Engineer: The binder covers a stretch of strands on UPF0225 protein CF8_3147, from Actinomycetes, along with neighbouring helix residues, loops and the C-terminal tail.

The target sequence is: MFTRDCPCGSASTYDSCCGPLHRGTALATTPEQLMRSRFAAYAVGETDYVFRTWHPRTRPDDLAPEPGLTWTRLEVLDATGDEVEFVAHYDSPSGVGSLHERSVFAQRGGRWVYVGVAPQSGERSVRQ

The starting minibinder is: QKKNRVKYEFSIIVEIDGEDRLFFVYVDEDGQYLVFIPGFVVLKDEKVLKKVIRESKKYLASQ

Folding the sequences together gives this model.
């Protein structure tokens, strides 16, 4: 639990930044705010928030946290239109690593939700 | 205890049920795999994970 700084990388405390979103007393107003709040949810273990903010069409069946994995830092690289590009850092039993993704978001019933990766995300991926 | 170092790190596209899907793959010094799907989720589906690991091994062997 972060009593001073929110895990999303804002200068605010968790309780004044992402906490209200996780508790359901406020809604994310932009794709960037949603992205930051979802990262914070992973960091603090708010799995219900992750579920509620995922588009049903693309949501995985199992969202249980991975034992030994800690999400440590988020870098937002671009937030344009319905997309957010970022690097998310983690510690795990397999070592320290990061994920680089350009995510696509949509609105459903006035709420922002995560959909998946942007069409250009695979340009540097190995095709097998 | 002591954390392993990441030895390989790459993204891979694998066909699953007729669709190309993106995975993020990390392999430590002991050969242990950590695989993510988009959205920060560790891949836990055993069939899909086995296929992704197989394709990752083919890729790594070709380097």
């Amino acid at each position: 639990m972060f009593t001073r700084d929110c895990p999303c990388g804002s200068a605010s405390t968790y309780d004044s930044c992402c906490g209200p979103l996780h508790r359901g007393t406020a809604l994310a107003t932009t794709p960037e705010q949603l992205m930051r709040s979802r990262f914070a949810a992973y960091a603090v273990g708010e799995t219900d928030y992750v579920f509620r903010t995922w588009h049903p069409r693309t949501r995985p069946d199992d969202l249980a946290p991975e034992p030994g994995l800690t999400w440590t830092r988020l870098e937002v690289l671009d937030a344009t239109g319905d997309e957010v590009e970022f690097v998310a850092h983690y510690d795990s039993p397999s070592g320290v690593g990061s994920l680089h993704e350009r995510s696509v978001f949509a609105q459903r019933g006035g709420r922002w939700v995560y959909v998946g990766v942007a069409p250009q995300s695979g340009e540097r991926s190995v095709r097998q | 205890q002591k954390k392993n170092r990441v030895k390989y790190e790459f993204s891979i596209i694998v066909e699953i049920d007729g669709e190309d899907r993106l995975f993020f793959v990390y392999v430590d010094e002991d050969g242990q795999y950590l695989v993510f799907i988009p959205g920060f989720v560790v891949l836990k589906d055993e069939k899909v994970l086995k296929k992704v690991i197989r394709e990752s091994k083919k890729y790594l062997a070709s380097q």

How are its mutants judged?

Analyst: Each is compared with the baseline, the best design so far, and its mutations carry forward only if it becomes the new baseline. All structures and outcomes here are computed, not measured.

Engineer: What happens with isoleucine in place of Asp20, on the binder's second strand?

Analyst: The mutant is predicted to bind far more weakly. Asp20 forms a salt bridge with target Arg127, which isoleucine cannot do. That loss is a plausible cause, but the mutant has no reliably modelled position on the target, so its contacts are unknown.

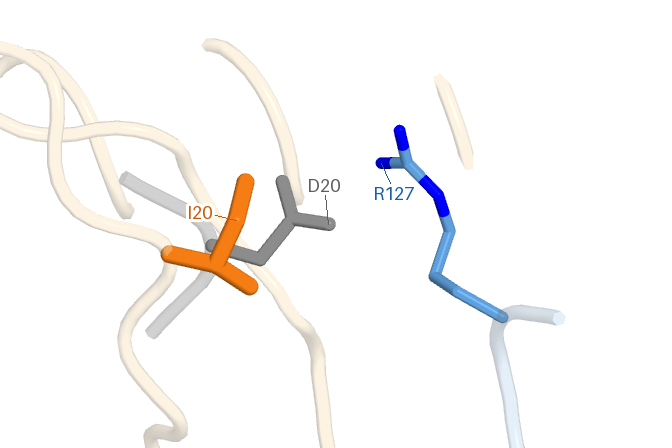
Isoleucine in place of Asp20 near target Arg127, with the old side chain gray, the new one orange and target residues blue. Here and below, any dashes link polar atoms that lie close in one sampled model; a bond that most other predictions lack is treated as absent in the text.

Engineer: And methionine in place of Phe40, on the binder's fourth strand?

Analyst: This is predicted to bind far more tightly, and becomes the baseline. Phenylalanine sits among target Met35, Phe39, Tyr42, Trp71, Phe86 and Ala88. Methionine gives up Met35, keeps the rest and reaches Leu99. A flexible hydrophobic chain may fit this aromatic pocket better than a rigid ring.

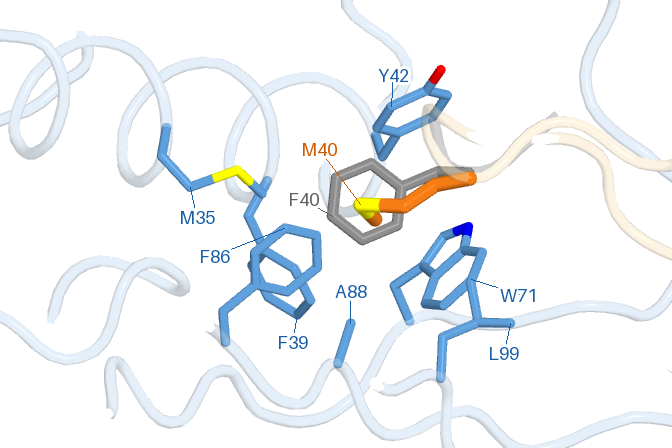
Methionine in place of Phe40, with target Met35, Phe39, Tyr42, Trp71, Phe86, Ala88 and Leu99.

Engineer: What about arginine in place of Lys44, in a binder loop?

Analyst: Predicted binding is about the same, so lysine stays. Arginine keeps the hydrogen bond to the backbone of target Ala64, adds another to that of Pro65, and forms salt bridges with Asp62 and Glu66. Competition from water may offset these polar gains.

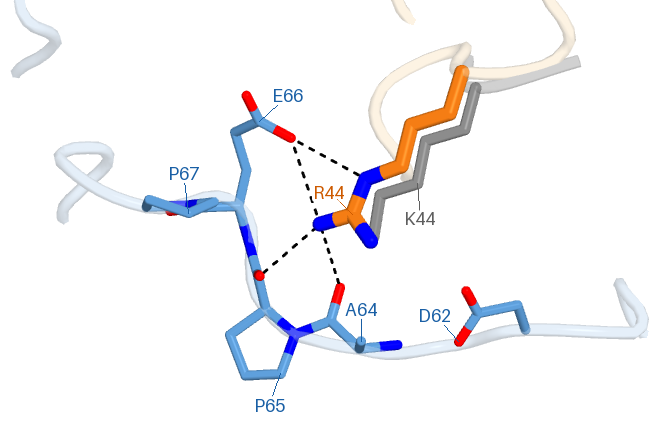
Arginine in place of Lys44, with target Asp62, Ala64, Pro65 and Glu66.

Engineer: How does isoleucine fare in place of Val41, on the binder's fourth strand?

Analyst: It is predicted to be tolerated, without benefit. Valine rests against target Trp54, and the longer isoleucine also reaches Tyr42 and Leu63. There seems to be room here, but little reward for filling it.

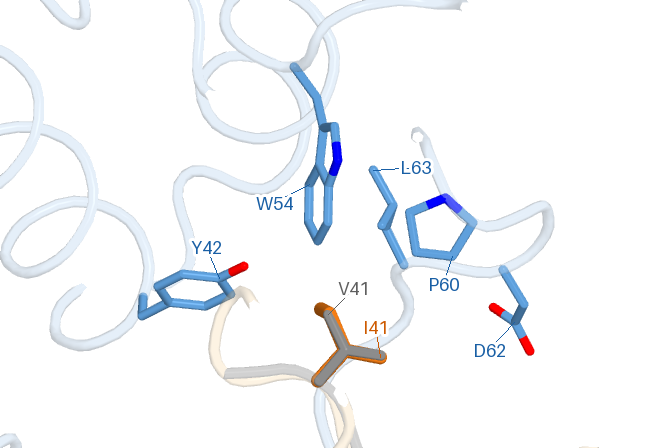
Isoleucine in place of Val41, with target Tyr42, Trp54 and Leu63.

Engineer: And glutamine in place of Glu55, in the binder's helix?

Analyst: That is expected to make little difference. Both side chains lie against target Gln128, which suggests the contact does not depend on charge.

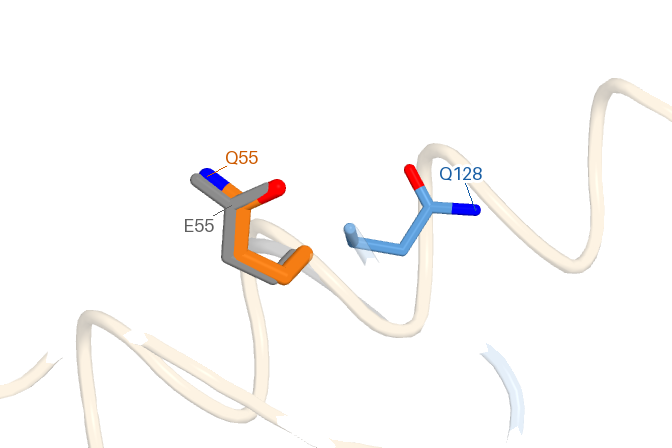
Glutamine in place of Glu55, with target Gln128.

Engineer: What about phenylalanine in place of Asp28 on the binder's second strand, together with glutamate in place of Lys58 in its helix?

Analyst: The pair is predicted to be advantageous, and both enter the baseline. Aspartate contacts target Ser94, whereas phenylalanine spreads over Tyr90, Ser94 and Gly95. Lys58 only grazes target Gln128, and glutamate has no lasting contact. Elsewhere, binder Asn4 and Gln32 gain hydrogen bonds to Ser94, while contacts with Gln128 are lost. The ring's broader coverage may explain the gain, though neither mutation appears alone.

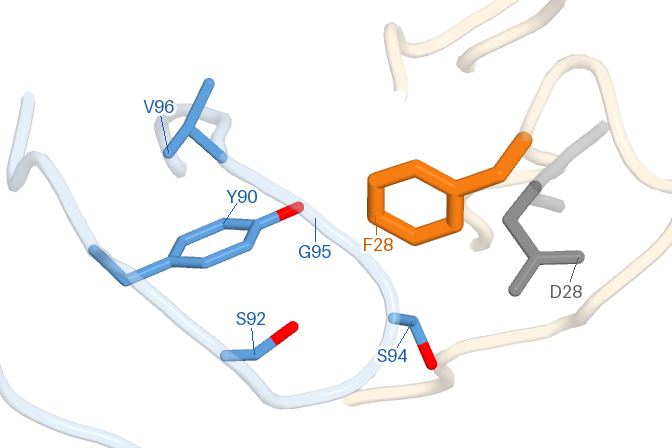
Phenylalanine in place of Asp28, with target Tyr90, Ser94 and Gly95.

Engineer: What does tyrosine do in place of Gly39, in the loop before the binder's fourth strand?

Analyst: It is expected to hurt badly. Glycine's backbone hydrogen-bonds to target Tyr42, Glu101 and Tyr114. Tyrosine adds contacts, including Met35, Arg38 and Trp54, but loses the hydrogen bond to Tyr114. Its bulk probably strains a closely fitted turn.

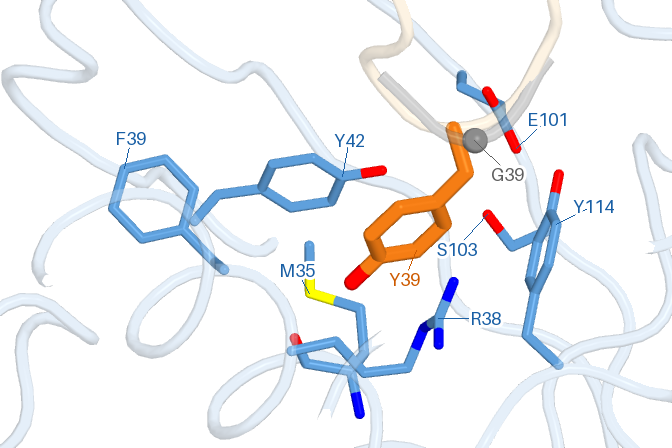
Tyrosine in place of Gly39, with target Met35, Arg38, Tyr42, Glu101 and Tyr114.

Engineer: And isoleucine in place of Glu9 on the binder's first strand, with asparagine in place of Val41?

Analyst: This mutant is predicted to bind more weakly. Glu9 only brushes target Ser98, and isoleucine finds no stable partner. Asparagine leaves target Trp54 for Leu63. Since isoleucine at position 41 keeps Trp54 and is tolerated, losing that hydrophobic contact may be the cost, but the mutations cannot be separated.

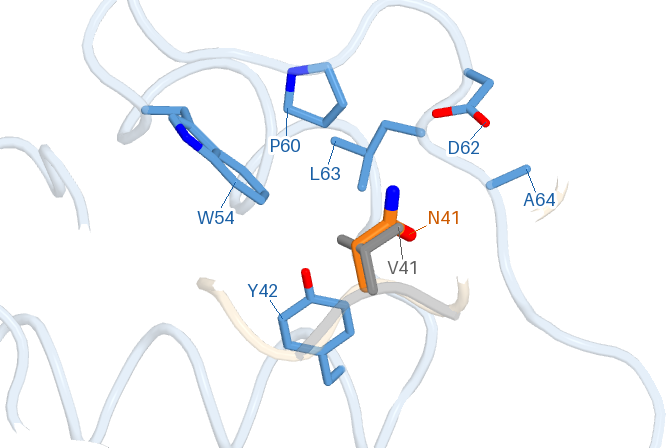
Asparagine in place of Val41, with target Trp54 and Leu63.

Engineer: How about glutamine in place of the binder's Lys44?

Analyst: Predicted binding hardly moves. Glutamine keeps the hydrogen bond to the backbone of target Ala64 and drops the contact with Glu66. Taken with the arginine mutant, this suggests charge matters little here.

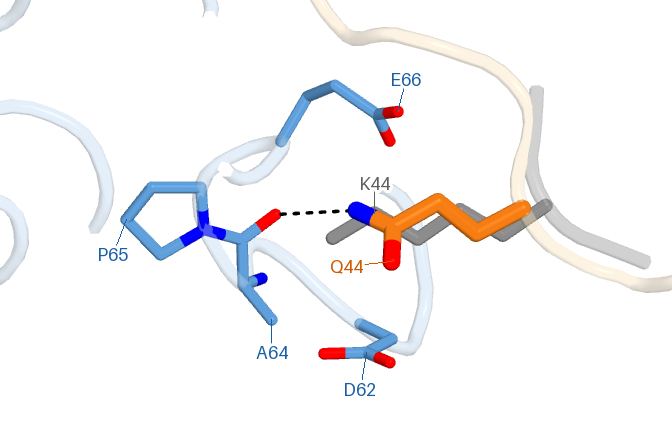
Glutamine in place of Lys44, with target Ala64 and Glu66.

Engineer: What about phenylalanine in place of Ile12 on the binder's first strand, plus valine in place of Tyr59 in its helix?

Analyst: Together they are predicted to be neutral. Both original residues touch target Val126. Valine meets Arg124 instead, which phenylalanine only skims. Binder Phe10 takes up Val126, and Glu9 pairs its backbone with target Arg127, so the tail appears to compensate by rearranging.

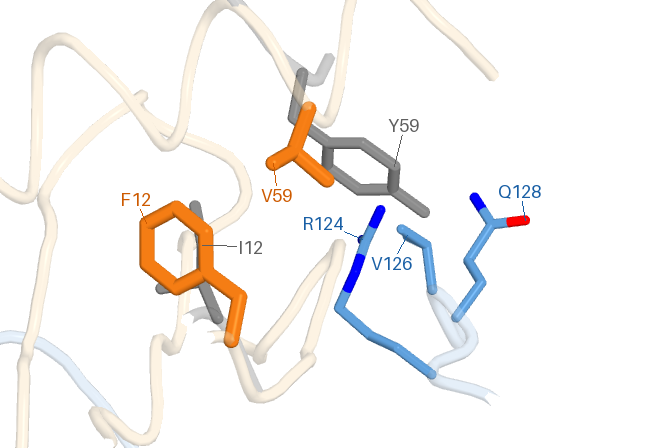
Phenylalanine in place of Ile12 and valine in place of Tyr59, with target Arg124, Val126 and Gln128.

Engineer: And serine in place of Lys2 near the binder's N-terminus, with tyrosine in place of Phe28?

Analyst: They are expected neither to help nor to hurt. Position 2 has no persistent target contact either way. Tyrosine stays against target Ser94 and Gly95 and hydrogen-bonds to Tyr90 and the backbones of Gly95 and Val96. Those bonds may only repay the cost of taking its hydroxyl out of water.

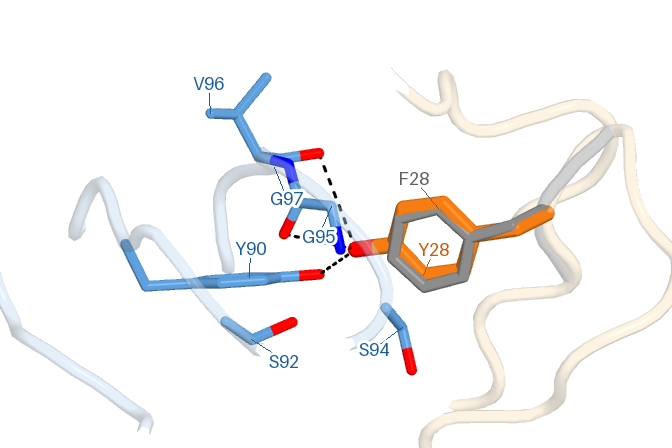
Tyrosine in place of Phe28, with target Tyr90, Ser94, Gly95 and Val96.

Engineer: What happens with glutamate in place of Val42, on the binder's fourth strand?

Analyst: It is predicted to be tolerated, with no gain. Valine leans on target Glu66, so glutamate brings like charges together, and binder Lys44 loses its hydrogen bond to target Ala64. The contacts do not explain why this costs so little.

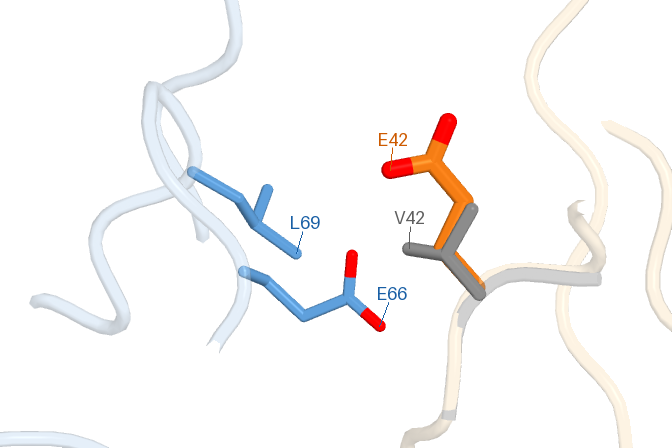
Glutamate in place of Val42, with target Glu66 and Leu69.

Engineer: And histidine in place of Tyr26, on the binder's second strand?

Analyst: This is expected to help, and joins the baseline. Tyrosine touches target Ser98 and Leu99 and hydrogen-bonds to the Ser98 backbone. Histidine keeps Leu99 but lies against Tyr90 and hydrogen-bonds to it. Binder Val6 also gains backbone pairing with target Val96, and binder Lys44 a hydrogen bond to target Pro65. The smaller ring may let the neighbouring backbones settle together.

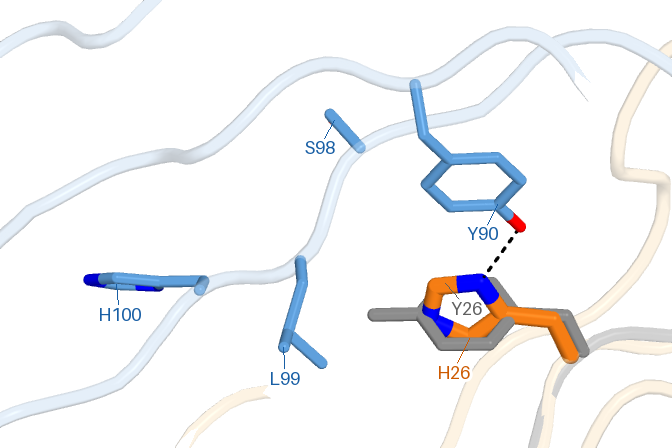
Histidine in place of Tyr26, with target Tyr90, Ser98 and Leu99.

Engineer: How does arginine fare in place of the binder's Ile12?

Analyst: The mutant is predicted to bind about as tightly as the baseline. It trades a hydrophobic contact with target Val126 for a salt bridge with Glu123. Binder Ser11 loses its backbone pairing with Val126, while binder Glu9 pairs with target Arg127, again suggesting an adaptable tail.

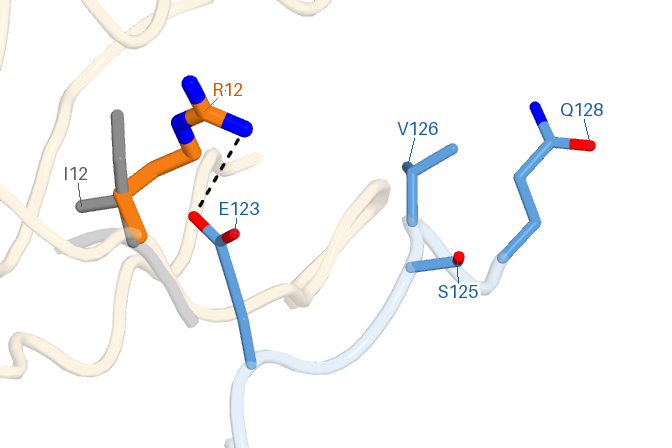
Arginine in place of Ile12, with target Glu123 and Val126.

Engineer: What about arginine in place of Pro38, in the loop after the binder's third strand?

Analyst: That is predicted to be severely damaging. Proline nestles against target Val117 and may shape the turn that presents binder Gly39 and Met40. A long, charged side chain could disrupt both roles, but the mutant's placement is too uncertain to tell.

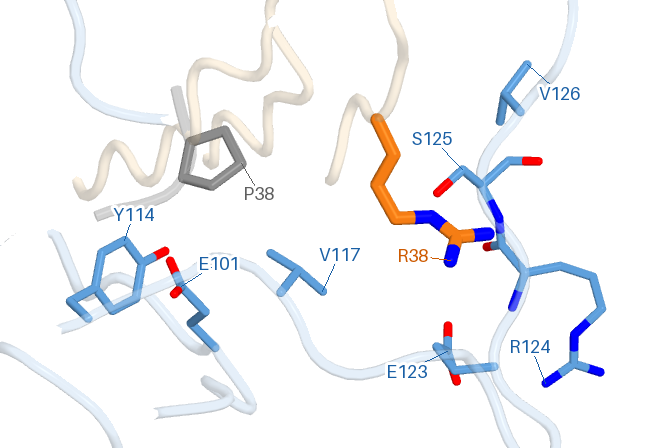
Arginine in place of Pro38, overlaid on the baseline's pose, with target Glu101, Tyr114 and Val117.

Engineer: And valine in place of Glu19 with methionine in place of Phe28, both on the binder's second strand?

Analyst: Expected binding is essentially unchanged. Neither residue at position 19 holds a target contact. Methionine keeps target Tyr90 and Ser94 but loses Gly95, so a ring seems unnecessary at position 28.

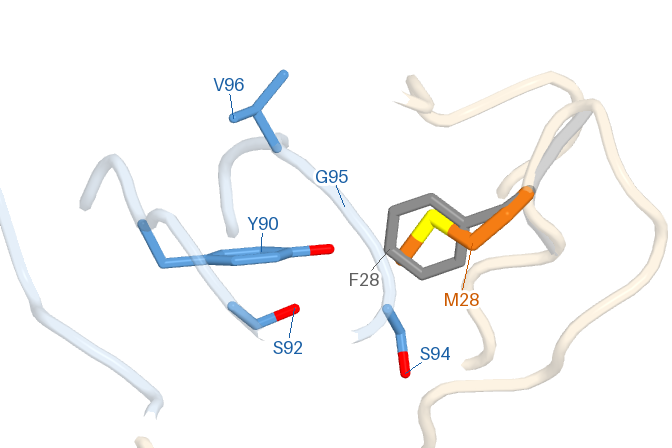
Methionine in place of Phe28, with target Tyr90, Ser94 and Gly95.

Engineer: Which design ranks highest overall?

Analyst: The one carrying His26, Phe28, Met40 and Glu58. It is predicted to bind far more tightly than the start, with a confidently modelled interface.

Its sequence is: QKKNRVKYEFSIIVEIDGEDRLFFVHVFEDGQYLVFIPGMVVLKDEKVLKKVIRESKEYLASQ

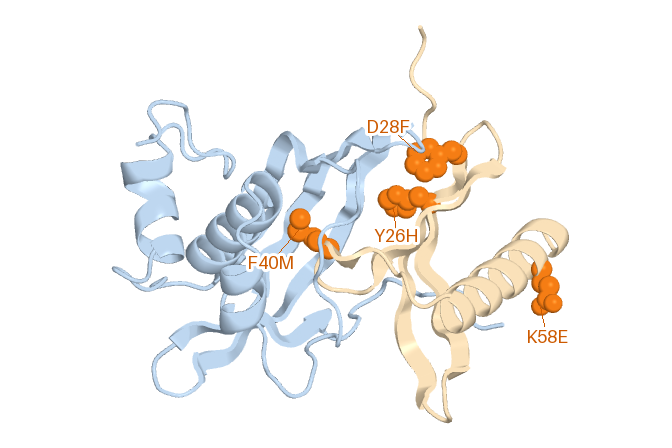
The whole final complex, with the target pale blue, the binder pale orange and side chains that differ from the start as orange spheres.

Engineer: So what does this target want from a binder?

Analyst: The predictions favor a compact Pro38 and Gly39 turn, with backbone hydrogen bonds to target Tyr42, Glu101 and Tyr114, followed by a flexible, hydrophobic Met40 in the aromatic pocket. They also favor an acidic binder residue at position 20, facing target Arg127, and histidine at 26, beside target Tyr90. Less certainly, because the evidence involves paired mutations, they prefer a large uncharged side chain at 28 and a hydrophobic one at 41, against target Trp54.

Binder positions 12, 42, 44, 55 and 59 look permissive, and extra polar contacts alone do not ensure tighter predicted binding. The changes to avoid are bulky replacements in the turn, loss of the acid at 20 and, probably, a polar residue at 41.